The binder covers a surface of shikimate kinase from Nitrospirota where nonpolar side chains lie between an arginine-rich stretch and a rim bearing several glutamates.

Target sequence: MKNIVLLGFMGTGKSAVGRRLATAFHYQFIDTDQVIEEKTHKRVAEIFSEQGEETFRRLESEAVFDLAERTGCVISTGGGIVLDSKNLDLLQKNGILVLLRCRPEVIFKRVQKRAGQRPLLQKADPLAEIKRLLAEREPFYRRADITLDTSDMNLDDVVQQIKRKVLEIEGRESTA

Starting binder, 67 residues in three helices: DFLEELKKELEELSKELNGEDLEFLMFLSYYSFKRKFGDTEKIKEILKIFADILREYYKKEGYEFDR

All structures and changes in binding here come from computation, not measurement. Each variant mutates the incumbent, the best binder so far.

## Variant 1

How do E to T at position 9, F to I at 27, Y to F at 31 and F to W at 65 affect recognition of the target?

Result: Predicted recognition suffers, so the starting design stays. Binder T9 lacks the hydrogen bonds E9 makes to the backbone of target L120 and L121, and binder F31 lacks the hydroxyl that bonds to target E53 and R57. Neither loss is tested alone.

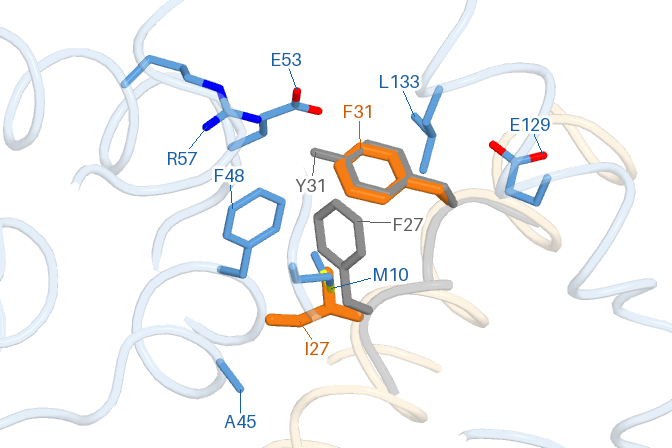
Y to F at position 31 and F to I at 27, old side chains gray and new orange, with target residues including M10, E53 and R57 in blue. The close-ups each come from a single predicted structure, whose polar contacts are dashed; the text goes by what most predictions agree on, which may be fewer bonds.

## Variant 2

Do K to E at position 15, S to I at 32 and Y to D at 63 make a better or worse binder?

Result: A better binder, as predicted, and all three mutations carry forward. Binder I32 trades serine's hydrogen bond to target A124 for packing against A124, P126 and E129, which may suit a larger nonpolar group. Binder D63 adds a backbone hydrogen bond to target R43, while position 15 stays off the interface.

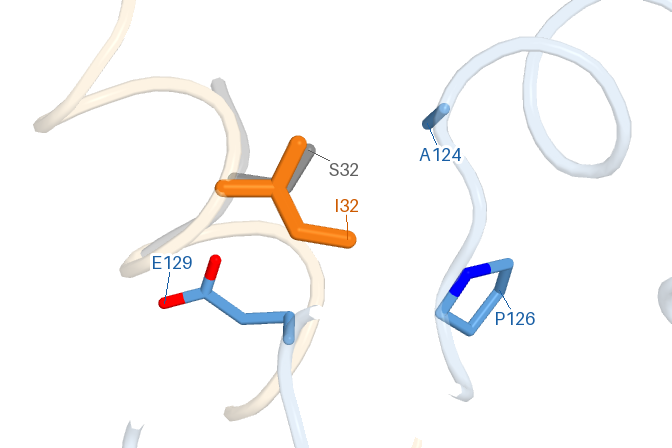
S to I at position 32, beside target A124, P126 and E129.

## Variant 3

What impact do E to D at position 9, F to L at 24, Y to Q at 30 and R to Y at 67 have on binding?

Result: Negative, the prediction suggests. Binder D9 keeps its charge but seems too short to bond to the target backbone. Binder L24 loses target I130, Q30 loses a hydrogen bond to target E53, and Y67 gives up a salt bridge with target E37.

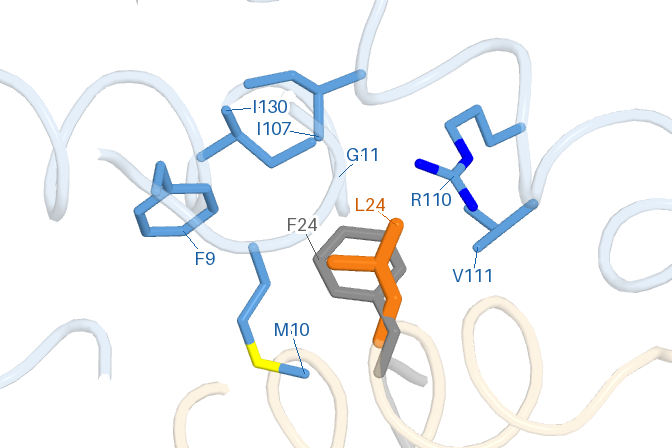
F to L at position 24, near target M10, I107, V111 and I130.

## Variant 4

Does the variant with L to I at position 25, I to K at 32, F to Y at 33 and I to Q at 43 improve on the incumbent?

Result: No, it is a predicted step backward. Binder K32 keeps target A124 but loses P126 and E129, perhaps outweighing a new hydrogen bond from binder Y33 to the backbone of target L120. Binder position 43 has no lasting target contact either way.

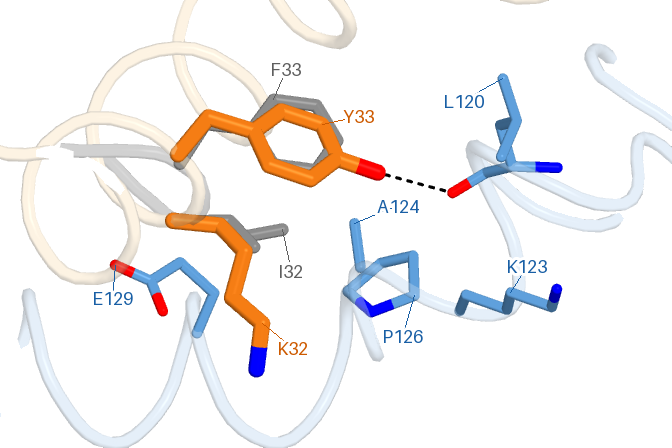
I to K at position 32 and F to Y at 33, near target L120, A124 and P126.

## Variant 5

Does binding rise after F to I at position 27, L to N at 47, F to W at 65 and D to Y at 66?

Result: Yes, predicted binding rises, and this becomes the incumbent. Binder I27 adds target A45 and F48 to its contact with M10. The binder's broad W65 ring spreads over target E37, E38 and H41 to R43, while binder Y66 hydrogen-bonds to target E46 and the R43 backbone. These gains plausibly outweigh binder N47 losing target F48.

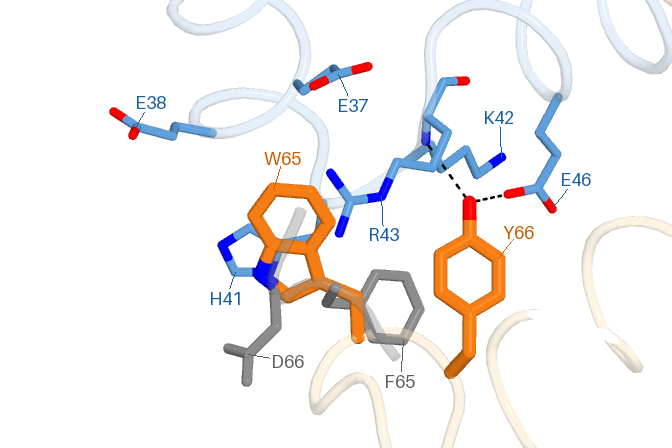
F to W at position 65 and D to Y at 66, near target E37, H41, R43 and E46, with the old binder overlaid on the new pose.

## Variant 6

What happens to recognition with L to M at position 6, E to L at 9, L to F at 54 and Y to P at 66?

Result: Modelled recognition suffers badly. Binder L9 cannot make glutamate's hydrogen bonds to the backbone of target L120 and L121, and binder P66 loses those to target R43 and E46. Two separate anchors probably weaken at once.

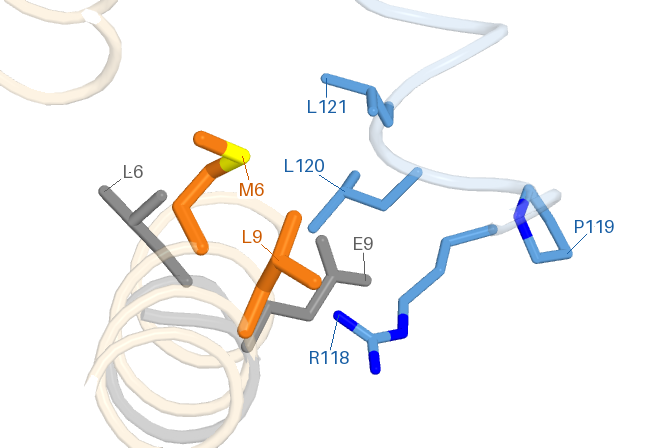
E to L at position 9 and L to M at 6, beside target R118 to L121.

## Variant 7

Is the binder better or worse with L to E at position 17, F to L at 33, R to K at 35 and Y to F at 58?

Result: Much worse, by prediction. Binder E17 loses leucine's contact with target R114, and the smaller binder L33 no longer reaches target L120 or A124. Binder K35 and F58 keep their partners, so lost packing is a likelier cause.

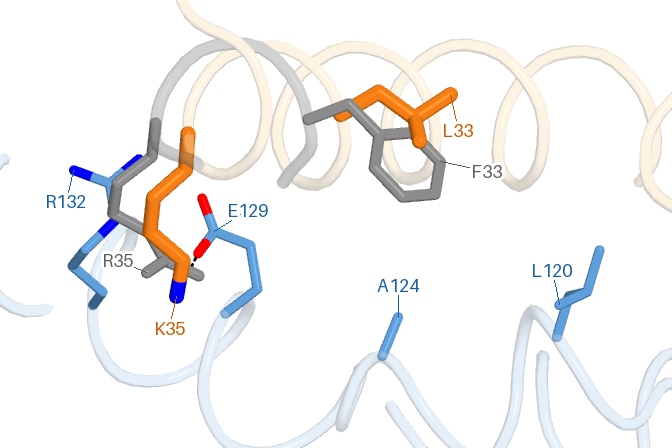
R to K at position 35 and F to L at 33, near target L120, A124, E129 and R132.

## Variant 8

How would you describe the impact of E to Y at position 9, E to Q at 16, F to M at 24 and W to Y at 65?

Result: Strongly negative for predicted binding. The neutral binder Q16 loses salt bridges with target R114 and R118. Binder Y9 bonds to the backbone of target A115 instead of L120 and L121, and the binder's smaller M24 and Y65 cover less surface.

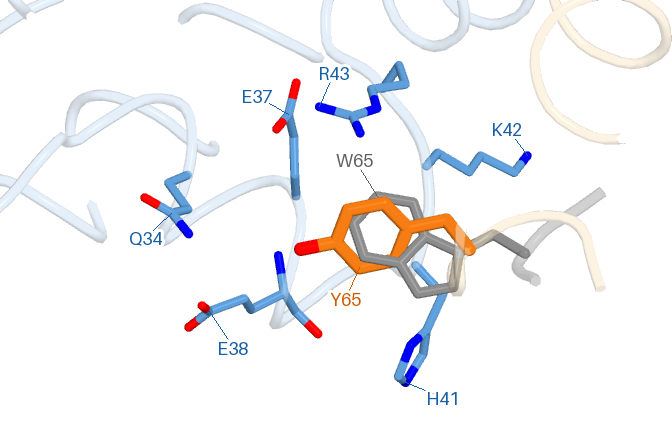
W to Y at position 65, near target E37, E38, H41 and R43.

## Variant 9

Are E to D at position 5, E to N at 16 and I to D at 27 an improvement over the incumbent?

Result: No, they are predicted to be a long step backward. Binder N16 loses the bridges to target R114 and R118, and binder D5 only grazes target L120. Binder D27 loses target A45 and F48, and its charge is probably costly in such nonpolar surroundings.

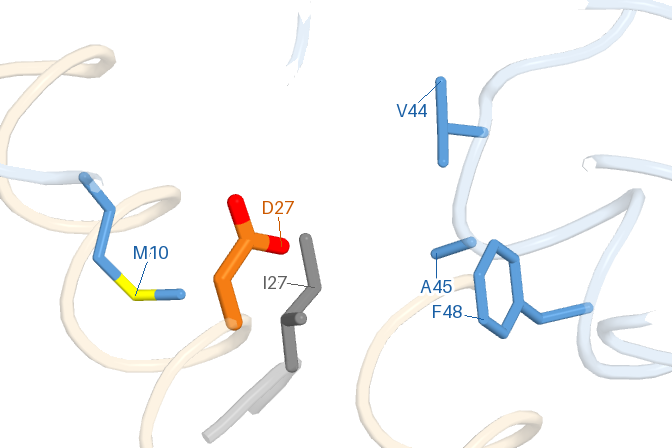
I to D at position 27, near target M10, A45 and F48.

## Variant 10

Does binding increase with E to D at position 16, F to L at 24, I to V at 32 and D to N at 63?

Result: No, computed binding falls sharply. Shorter side chains seem to lack reach: binder D16 loses target R114, L24 keeps only target M10, and V32 loses target P126. The uncharged binder N63 also forfeits a salt bridge with target R43.

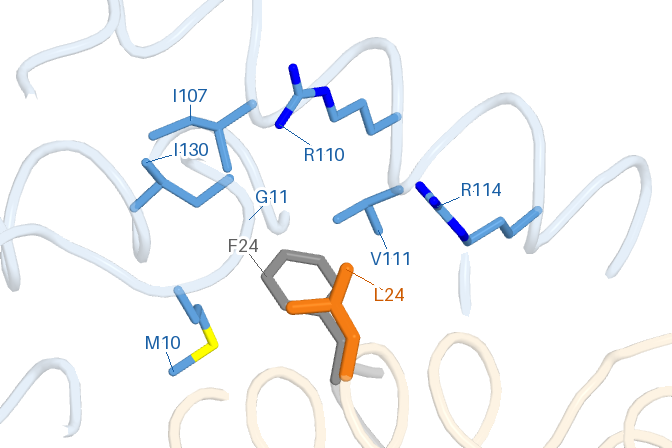
F to L at position 24, near target M10, I107, R110 and V111.

## Variant 11

Could you explain the effect on recognition of E to Y at position 9, I to R at 32 and R to D at 35?

Result: Recognition is expected to suffer greatly. The binder cannot be placed reliably, so its new contacts are unknown. One possibility is that binder D35 repels target E129, the arginine's former salt-bridge partner.

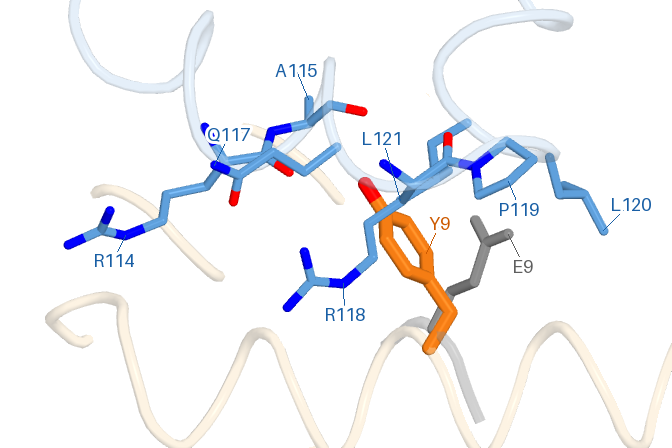
E to Y at position 9, near target R118, L120 and L121, with the variant overlaid on the incumbent's pose.

## Variant 12

Would N to D at position 18, G to R at 19, L to I at 25 and Y to F at 31 give a better or worse binder?

Result: A better one, by prediction, and all four mutations join the incumbent. Binder I25 settles against target V111, and binder R19 meets target R43 despite their like charges. Binder F31 keeps the ring's packing but loses hydrogen bonds to target E53 and R57, as binder K34 gains a bridge to target E53. Binder D18 makes no lasting contact. These mixed changes do not clearly explain the gain.

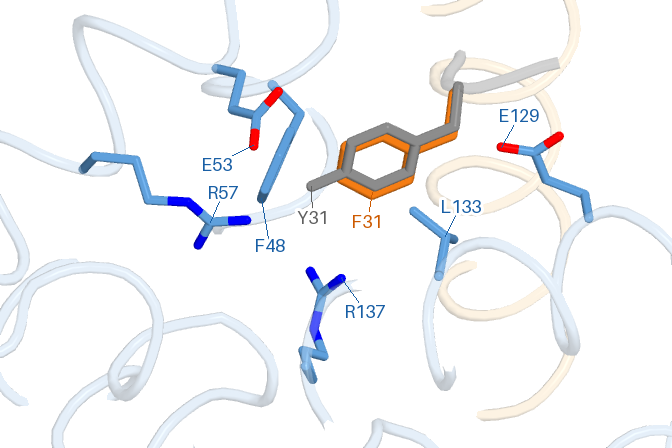
Y to F at position 31, among target F48, E53, R57, E129 and L133.

## Variant 13

What is the impact on binding of L to S at position 28, I to T at 32, R to M at 35 and F to L at 50?

Result: Very negative, as modelled. The binder's small, polar S28 abandons target M10, P126, E129 and I130, probably leaving a gap in the interface core. Binder T32 retains only target A124, and binder M35 cannot form the salt bridge with target E129.

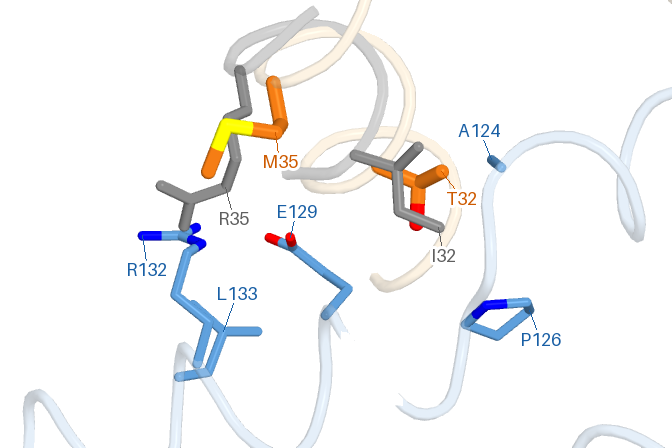
R to M at position 35 and I to T at 32, near target A124, P126, E129 and R132.

## Variant 14

Does the variant with E to K at position 5, E to Y at 20, L to F at 54 and E to D at 64 beat the incumbent?

Result: No, it is a large predicted setback. Binder Y20 loses the salt bridge with target R110, and binder K5 scarcely reaches target L120. Binder F54 still rests on target A45. Less negative charge facing the target's arginines may be the problem.

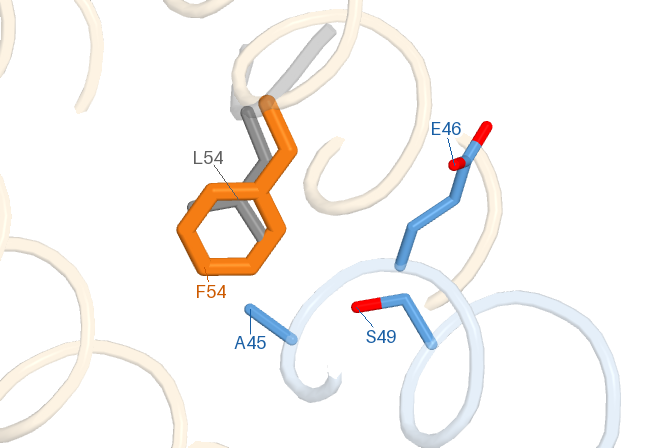
L to F at position 54, near target A45, E46 and S49.

## Variant 15

Does binding strengthen after F to Y at position 2, E to N at 16, I to V at 27 and R to K at 35?

Result: No, predicted binding drops steeply. Binder Y2 and V27 keep their partners, which points toward the lost salt bridges: binder N16 lacks those with target R114 and R118, and binder K35 lacks the one with target E129.

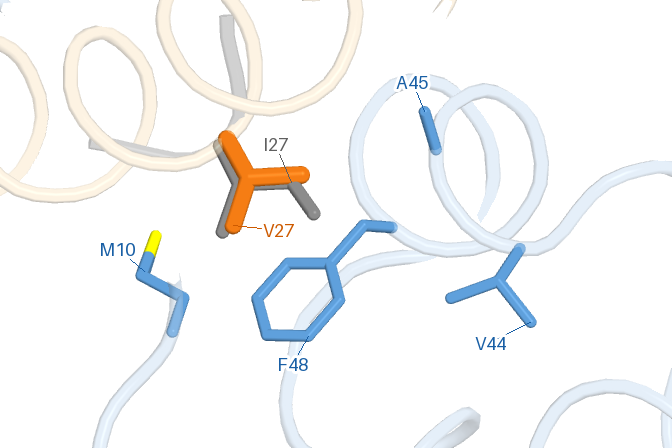
I to V at position 27, near target M10, A45 and F48.

## Variant 16

How does recognition respond to F to L at position 2, E to G at 9 and D to N at 21?

Result: Computed recognition suffers. Binder G9 has no side chain to bond to the target backbone and may also loosen its helix. Binder N21 loses a salt bridge with target R110, while binder L2 still touches target L120.

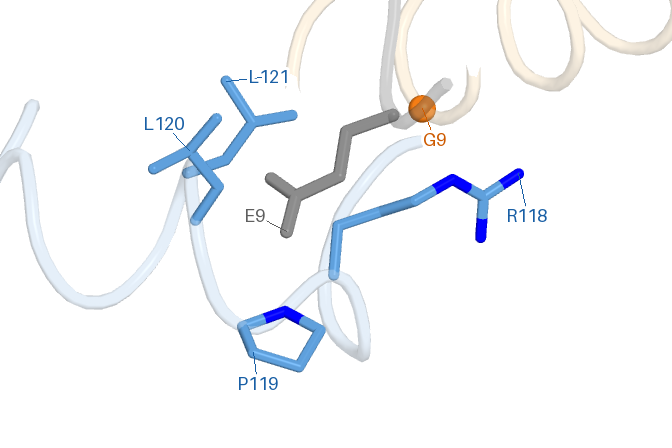
E to G at position 9, beside target R118 to L121.

## Variant 17

Do F to Y at position 2, E to L at 12, R to L at 35 and R to G at 55 leave the binder better or worse?

Result: Far worse, according to the prediction. Binder positions 12, 35 and 55 lose their salt bridges with target R118, E129 and E46, respectively. Binder Y2 stays against target L120, so the missing charge pairs are the likelier explanation.

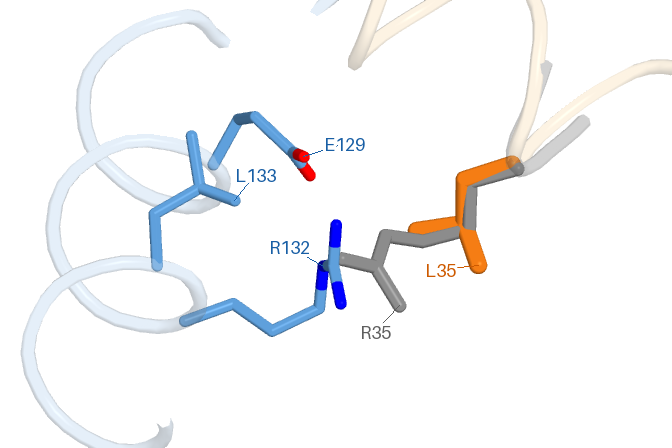
R to L at position 35, near target E129, R132 and L133.

## What does this target want from a binder?

The best design is variant 12, which also carries the mutations of variants 2 and 5 and is predicted to bind far better than the start.

Its sequence: DFLEELKKELEELSEELDREDLEFIMILSYFIFKRKFGDTEKIKEINKIFADILREYYKKEGDEWYR

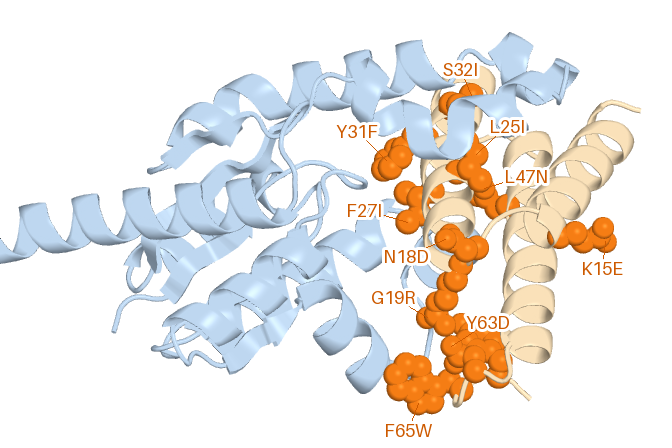
The final complex, with the target pale blue, the binder pale orange and side chains that differ from the start as orange spheres.

Because mutations come in groups, preferences at single positions are inferences. The predictions favor a nonpolar core on the binder's second helix: F24, I25, I27, L28, F31, I32 and F33. These cover target M10, F48, I107, V111 and the stretch from L120 to L133. Variants that shrink binder position 24, 28 or 33, or put a charge at 27 or 32, all fare worse.

Around that core, the predictions favor complementary charges with enough reach. Binder E12, E16, E20 and D21 pair with the target's R110, R114 and R118 cluster, while binder K34, R35 and R55 pair with target E53, E129 and E46, respectively. Glutamate at binder position 9 hydrogen-bonds to the backbone of target L120 and L121. Every variant that replaces binder E9, E16 or R35 falls behind, even when the charge is kept.

At the binder's tail, the favored combination is D63 beside target R43, with the large aromatics W65 and Y66 covering the target rim from E37 to E46. Overall, the predictions argue against hollowing out the nonpolar core, placing charge inside it, or shortening and neutralizing the acids that face the target's arginines.